Biochemist: The target is V-type ATP synthase subunit F from Bacillota: MPKYKIAVIGDKDSILGFKTIGVDTYPVTSSEEALAVLKKLAASDCGVIFLTEELAGELEDVVNELNKRFLPAVVLIPNSKGTLGIGIDQIKKNVEKAIGADILFRKEG

The starting antibody Fv, numbered sequentially along each chain, is: VH: QVQLVQSGAEVKKPGASVKVSCKAFGYTFTGFWMHWVRQAPGQGLEWVGWIRPFNGKTKYAQKFQGRVTMTRDTSISTAYMELSRLRSDDTAVYYCAREGYDLSEDDDEVWGQGTMVTVSS VL: DIQMTQSPSSVSASVGDRVTIACRASQDIKKFLNWYQQRPGKAPQLLIYAASKLASGVPSRFSGSGSGTDFTLTINSLQPEDFATYYCQQYFLIEYTFGGGTKLEIK

Modelled complex:
């Protein structure tokens, strides 16, 4: 079985907490930068890419194209104003479920 | 140095097949999308398709669907494009190209030198 | 599939002239458009990325503009080495989709 990584792309404040659960974080400041990171990760060994919704709005067509292929899965997450969003806790739980679903596994480098 | 080196020129008869190779040097072959693009003499650039070397998944331009097959061998960092049922209008230079990402110099777009395929009776 | 329509197909101009080349996408591609220069017998060379950003080593007489569906490449004060074919190409999706090209010839 190929080994797959999990990554998140978004503004720094929205993605900061993902490091605590072993997700590779890619802070970006523009949709141009986000597209470049998304395409590079999608070409590599990433199985799941989380992308903040604000960036996803400009990238909807490429996100849809990638999801038709089933690898990688691109999953939208809400942006957060700071680290206190309830949505971040739900996303962490969903990532933990996905890691445990046997379609992906976490490997510490 | 990042480089794509393609196989040599081919002369084929109509109805035959051709398989062009593209060997990657100086980078992680499975980390980048690979595209194939052709150019008939005196004409424009035409996208043939892409392959994702990590898992071998492909997409072909509609014009080539059913006649083109793209594969790769990750153990020798080589991509292949095979075009079957050749016709004279398949005469072209065929390029492989590693997709570029505007992130760093290590992620720049790279083109192979091109492979001339001539289809004539 | 995203269609790229390029105009004109050819243009004759003299050294020192200003030339503009247009490219239109069949759908909104934001600013994710490349411009390439191709000299005879050579592989294409990237000139402009992200609609307006110069690739490394490209002279400042080249400029790009536009977003959405309509884009322009401008060459100010043509030089002899600029007589070549120019292609636009979208990279908004994974696919490469090229315009038909514009051949720039010496008058």
């Amino acid at each position: 079985m190929p080994k797959y990584k999990i990554a998140v792309i978004g503004d720094k404040d929205s993605i900061l907490g993902f490091k605590t659960i072993g997700v590779d974080t890619y802070p970006v400041t523009s949709s141009e930068e986000a597209l470049a990171v998304l395409k590079k990760l999608a070409a590599s060994d990433c199985g799941v890419i989380f992308l903040t919704e604000e960036l996803a709005g400009e990238l909807e067509d490429v996100v849809n194209e990638l999801n038709k292929r089933f690898l990688p899965a691109v999953v939208l997450i809400p942006n957060s104003k700071g680290t206190l969003g309830i949505g971040i806790d739900q996303i962490k739980k969903n990532v933990e479920k996905a890691i445990g679903a046997d379609i992906l596994f976490r490997k510490e480098g | 140095q990042v480089q794509l080196v393609q196989s040599g020129a081919e002369v084929k008869k109509p109805g035959a097949s051709v398989k062009v190779s593209c060997k990657a040097f100086g980078y992680t072959f499975t980390g980048f999308w690979m595209h194939w693009v052709r150019q008939a003499p005196g004409q424009g650039l035409e996208w043939v398709g892409w392959i994702r070397p990590f898992n071998g998944k492909t997409k072909y331009a509609q014009k080539f669907q059913g006649r083109v097959t793209m594969t790769r061998d990750t153990s020798i960092s080589t991509a292949y494009m095979e075009l079957s049922r050749l016709r004279s209008d398949d005469t072209a230079v065929y390029y492989c190209a590693r997709e570029g990402y505007d992130l760093s110099e290590d992620d720049d777009e790279v083109w192979g030198q091109g492979t001339m395929v001539t289809v004539s009776s | 599939d995203i269609q790229m329509t390029q105009s004109p197909s050819s243009v004759s101009a003299s050294v020192g002239d200003r030339v503009t080349i247009a490219c239109r996408a069949s759908q909104d591609i934001k600013k994710f458009l490349n411009w390439y220069q191709q000299r005879p017998g050579k592989a294409p060379q990237l000139l402009i990325y992200a609609a307006s950003k110069l690739a490394s080593g490209v002279p400042s007489r080249f400029s790009g503009s536009g977003s959405g569906t309509d884009f322009t490449l401008t060459i100010n004060s043509l030089q002899p080495e600029d007589f070549a074919t120019y292609y636009c190409q979208q990279y908004f999706l994974i696919e490469y989709t090229f315009g038909g090209g514009t051949k720039l010839e010496i008058k």

Structural biologist: None of these binders has been made or tested; all structures and binding effects are predictions.

Biochemist: How does heavy-chain Y101H affect the thermodynamic favourability of binding?

Structural biologist: It is predicted to drop sharply. The tyrosine rests against target A36, K39 and K40. Histidine may be too small to replace that surface, but the candidate has no reliably modelled complex.

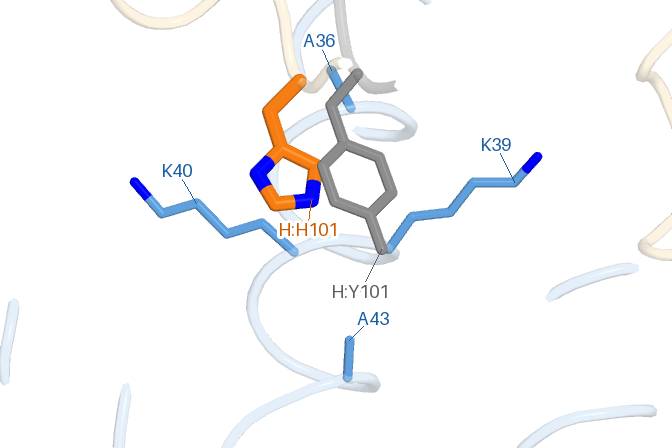
Heavy-chain Y101H near target A36, K39 and K40, with the old side chain gray, the new one orange and target residues blue. These views use one predicted model apiece and draw its polar contacts as dashes; the description keeps to bonds found in a majority of the models.

Biochemist: What is the binding consequence of heavy-chain L103I?

Structural biologist: None, as predicted. Both isomers touch target A36, V37 and K40, so either hydrophobic shape seems to fit.

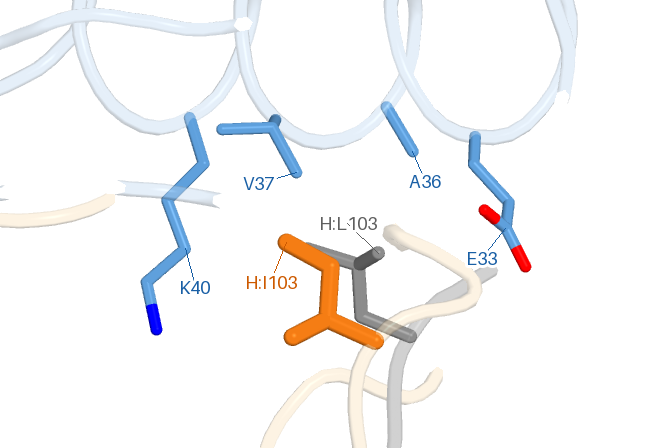
Heavy-chain L103I with target A36, V37 and K40.

Biochemist: Is heavy-chain E99D/L103G with light-chain Y49D a better binder than the running best?

Structural biologist: No, it is predicted to be far poorer. Shortening heavy-chain E99 could break its salt bridge to target K39, and glycine removes the leucine's packing surface. Light-chain Y49 has no consistent target contact. Without a dependable structure or separate variants, I cannot apportion blame.

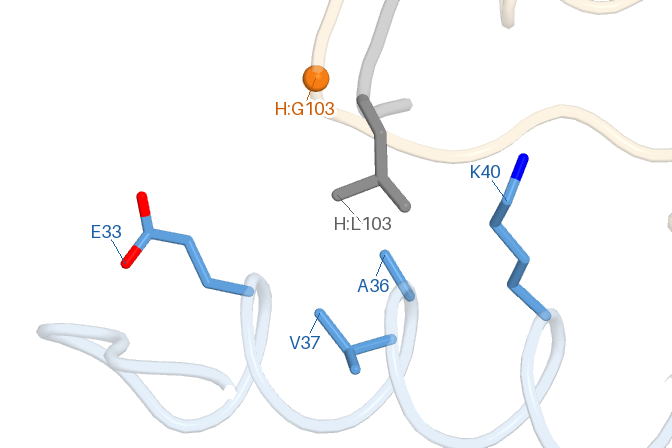
Heavy-chain L103G with target A36, V37 and K40.

Biochemist: Would you estimate that light-chain F92K improves, impairs or maintains binding?

Structural biologist: It is expected to improve it, and becomes the running best. Phenylalanine merely leans on target D61, whereas lysine forms a salt bridge with it. A positive charge probably suits this acidic patch better than a nonpolar ring.

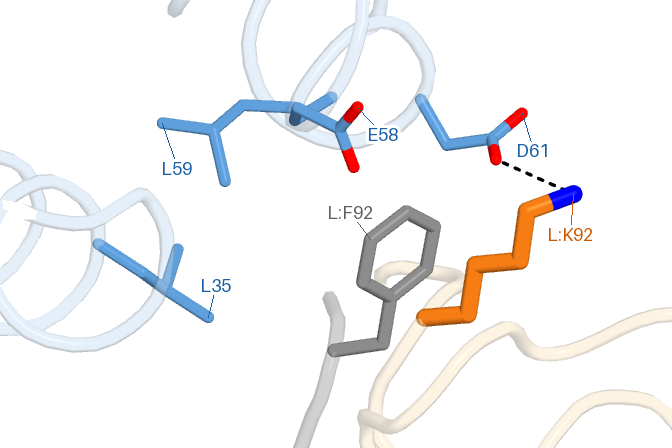
Light-chain F92K with target E58, L59 and D61.

Biochemist: Can light-chain Y91F out-bind the running best?

Structural biologist: No, the prediction is a tie. Both rings contact target L35, suggesting that the hydroxyl is dispensable. A regained backbone hydrogen bond to target K39 brings no evident advantage.

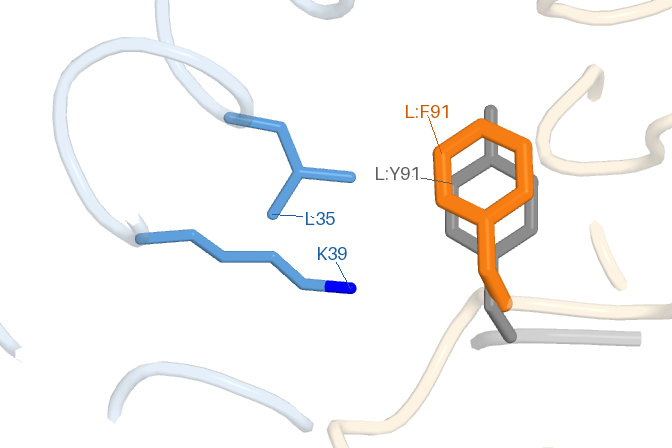
Light-chain Y91F with target L35 and K39.

Biochemist: What does heavy-chain K57D do to the favourability of binding?

Structural biologist: It rises greatly in the prediction, so this substitution is carried forward. Lysine has no steady partner, while aspartate lies against target R69 and forms a salt bridge. Heavy-chain W50 also gains contact with that arginine. The charge reversal plausibly turns repulsion into attraction.

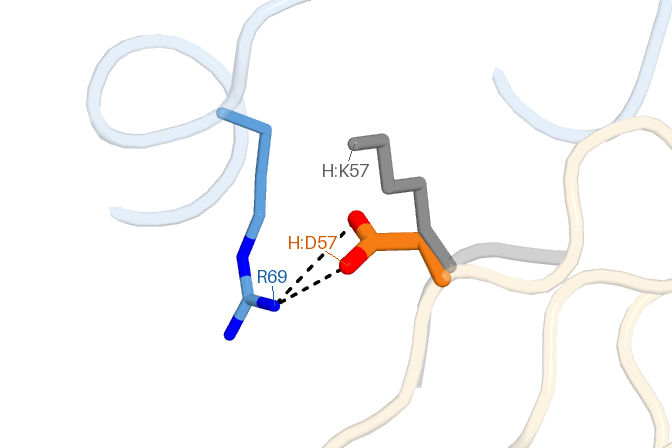
Heavy-chain K57D with target R69.

Biochemist: Briefly, what is the consequence of heavy-chain T30L/E99Q with light-chain I94P?

Structural biologist: No predicted change. Heavy-chain position 30 stays peripheral, and the proline touches target D61 and E65 instead of V62, E65 and L66. Glutamine loses the salt bridge to target K39, but light-chain Y96 gains a hydrogen bond to that lysine, perhaps compensating.

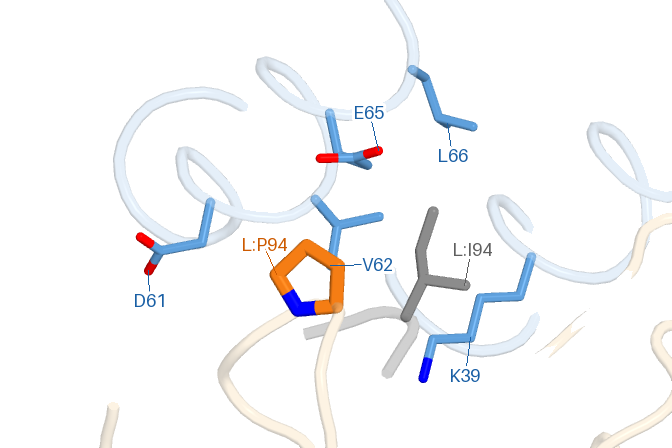
Light-chain I94P with target D61, V62, E65 and L66.

Biochemist: Is heavy-chain G31A/R52K/Y101G a better binder than the running best?

Structural biologist: No, it is modelled as poorer. Heavy-chain position 31 still only grazes the target, while position 52 hydrogen-bonds to the backbone of target A42 instead of L71. Glycine forfeits the tyrosine's packing against target K39 and K40. That loss is a plausible cause, though it is not isolated here.

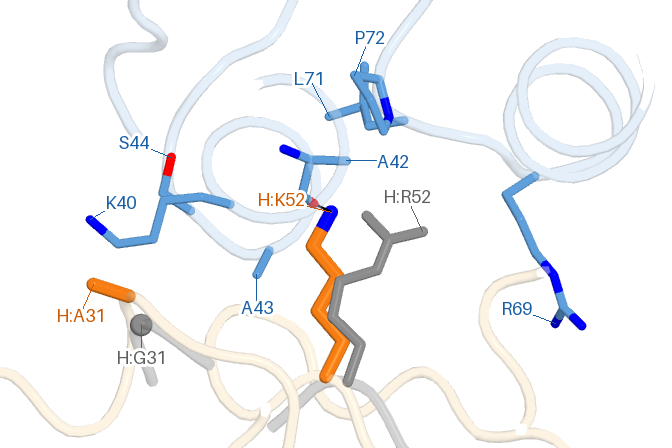
Heavy-chain G31A/R52K with target A42, A43, S44 and L71.

Biochemist: What is your estimate for heavy-chain K59R?

Structural biologist: It is expected to maintain binding. Arginine keeps the salt bridge to target E65 but approaches the positive target K68. Heavy-chain D57 loses its salt bridge, without apparent net cost.

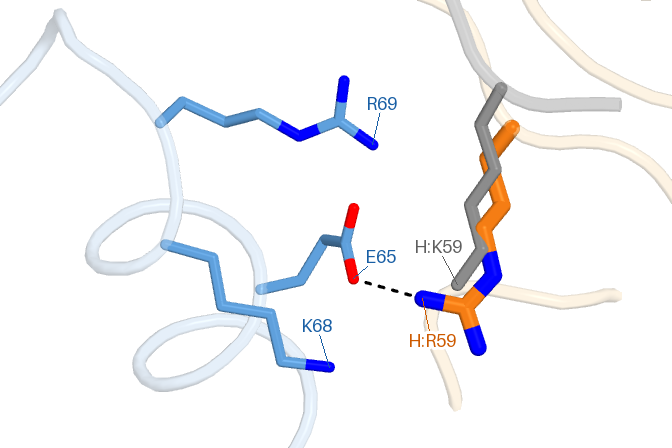
Heavy-chain K59R with target E65, K68 and R69.

Biochemist: Can heavy-chain F54R out-bind the running best?

Structural biologist: No, they tie in the prediction. Arginine retains contact with target S44 and D45, trading contact with target Y4 for a hydrogen bond to the backbone of target A43. The heavy-chain D57 salt bridge again disappears, so that bridge alone may not explain the earlier gain.

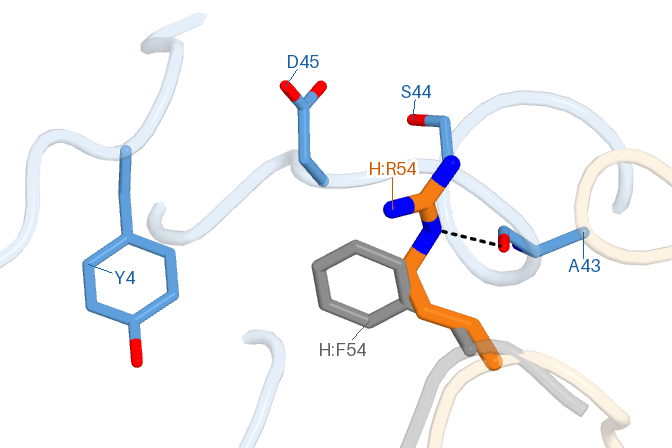
Heavy-chain F54R with target Y4, A43, S44 and D45.

Biochemist: How does favourability respond to heavy-chain T58D with light-chain L93T/I94L?

Structural biologist: Computed favourability goes up, making this the running best. Heavy-chain position 58 keeps its backbone hydrogen bond to target R69. Light-chain position 93 still touches target D61, and position 94 still meets target V62, E65 and L66. Light-chain Y96 gains a hydrogen bond to target K39, but the contacts neither clearly explain the gain nor single out a substitution.

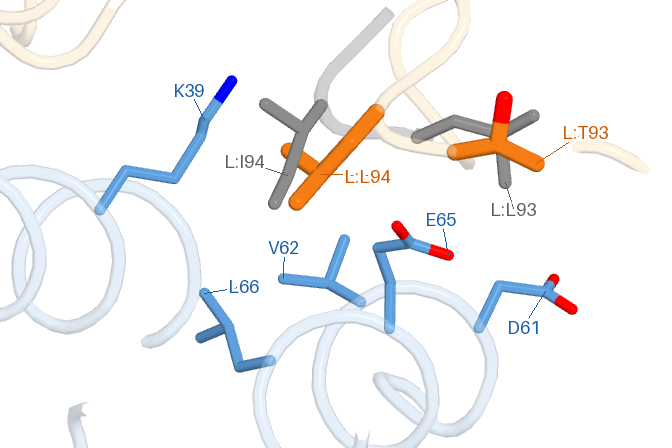
Light-chain L93T/I94L with target D61, V62, E65 and L66.

Biochemist: What effect does light-chain Y96T have?

Structural biologist: None is predicted. The shorter threonine loses the hydrogen bond to target K39, suggesting that this bond adds little here.

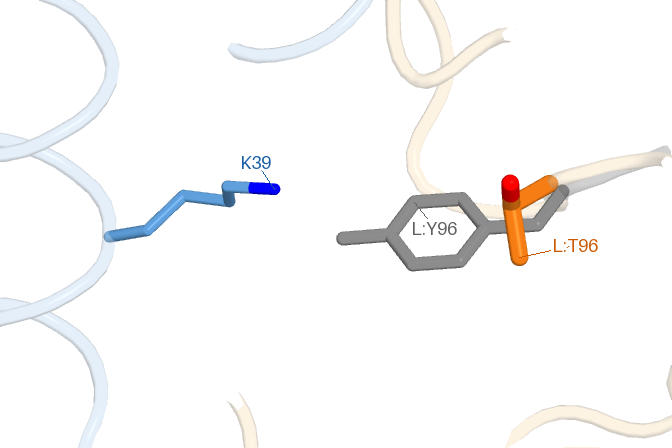
Light-chain Y96T with target K39.

Biochemist: Is heavy-chain W33F with light-chain T93L/Y96L better than the running best?

Structural biologist: No, their predicted binding is on par. Phenylalanine touches target A42 and A43 but loses tryptophan's contact with target L66 and its hydrogen bond to the backbone of target K39. Light-chain L93 still meets target D61, while light-chain L96 lets go of target K39. Heavy-chain D57 also disengages. The contacts do not explain why these losses are tolerated.

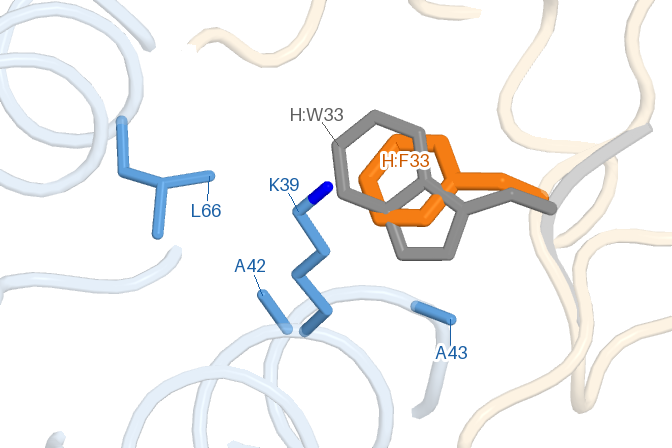
Heavy-chain W33F with target K39, A42, A43 and L66.

Biochemist: Does heavy-chain F54R with light-chain K92L/T93L improve, impair or maintain binding?

Structural biologist: It is expected to impair it. Heavy-chain R54 lacks the contact with target Y4. Light-chain L93 still touches target D61, but light-chain L92 cannot form the salt bridge to it. Since the other substitutions appear in tied candidates, losing the lysine is the likeliest cause, though unproven.

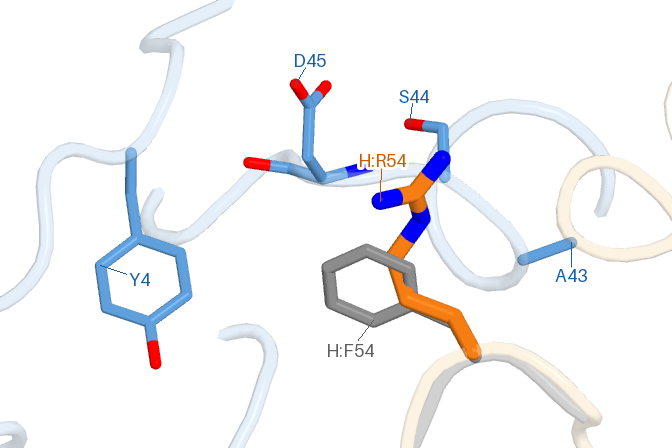
Heavy-chain F54R with target Y4, S44 and D45.

Biochemist: Can light-chain Y91E out-bind the running best?

Structural biologist: No, it is a predicted tie. Glutamate keeps contact with target L35 and adds a salt bridge to target K39. The cost of stripping water from the new charge may offset that attraction.

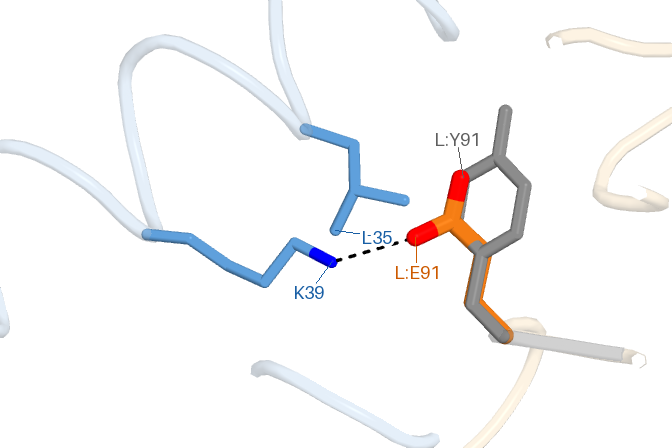
Light-chain Y91E with target L35 and K39.

Biochemist: How does heavy-chain F32Y affect favourability?

Structural biologist: It is essentially unaffected in the prediction. Either ring only brushes target A43, and the added hydroxyl finds no target partner.

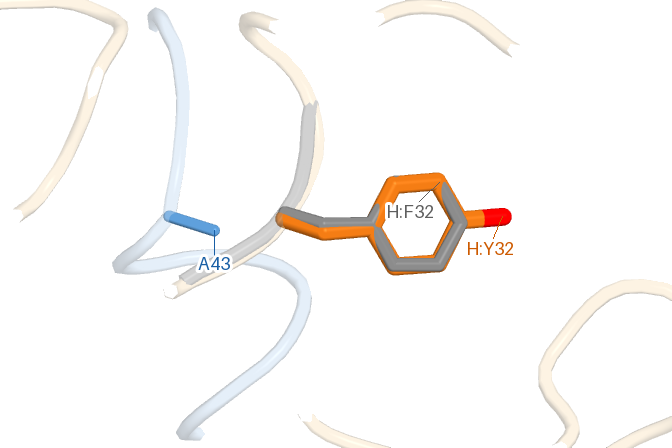
Heavy-chain F32Y with target A43.

Biochemist: And the binding consequence of light-chain T93I, in brief?

Structural biologist: None is expected. Isoleucine sits against target D61 as threonine does, so the hydroxyl seems unnecessary.

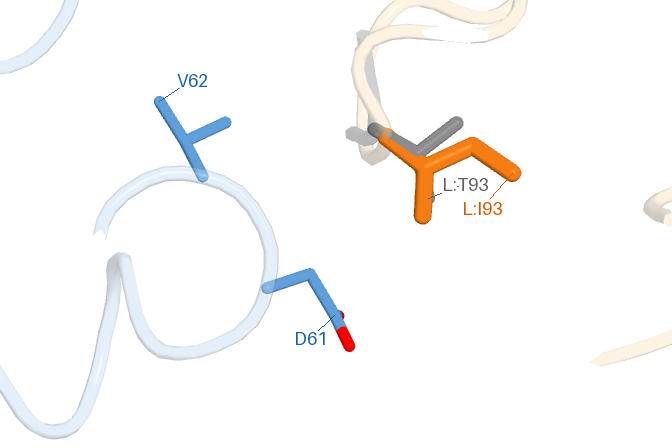
Light-chain T93I with target D61 and V62.

Biochemist: Which candidate is best overall?

Structural biologist: The one carrying heavy-chain K57D/T58D and light-chain F92K/L93T/I94L, predicted to bind far better than the start: VH: QVQLVQSGAEVKKPGASVKVSCKAFGYTFTGFWMHWVRQAPGQGLEWVGWIRPFNGDDKYAQKFQGRVTMTRDTSISTAYMELSRLRSDDTAVYYCAREGYDLSEDDDEVWGQGTMVTVSS VL: DIQMTQSPSSVSASVGDRVTIACRASQDIKKFLNWYQQRPGKAPQLLIYAASKLASGVPSRFSGSGSGTDFTLTINSLQPEDFATYYCQQYKTLEYTFGGGTKLEIK

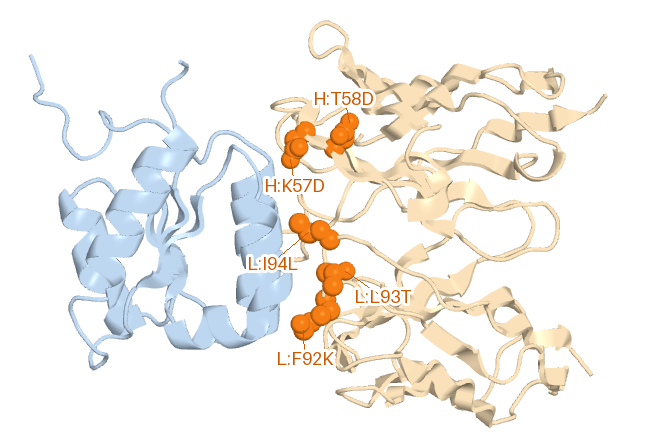
The final complex, with the target pale blue, the binder pale orange and side chains that differ from the start as orange spheres.

Biochemist: What does this target want from a binder?

Structural biologist: The predictions chiefly favour complementary charges: aspartate at heavy-chain 57 near target R69, and lysine at light-chain 92 facing target D61. Either lysine or arginine at heavy-chain 59 pairs with target E65, while heavy-chain E99 and D107 meet target K39 and K40.

They also favour tyrosine at heavy-chain 101 and a branched hydrophobic residue at heavy-chain 103, against the target helix spanning A36 to K40. Light-chain F32 and L94 add nonpolar packing around target L35, V62 and L66, and heavy-chain R52 hydrogen-bonds to the target backbone. Heavy-chain 32 and 54 and light-chain 91, 93 and 96 tolerate change, and extra bonds to target K39 offer no dependable gain.

The predictions argue against a positive charge at heavy-chain 57, a hydrophobic residue at light-chain 92, and shrinking heavy-chain Y101 or, less certainly, heavy-chain L103.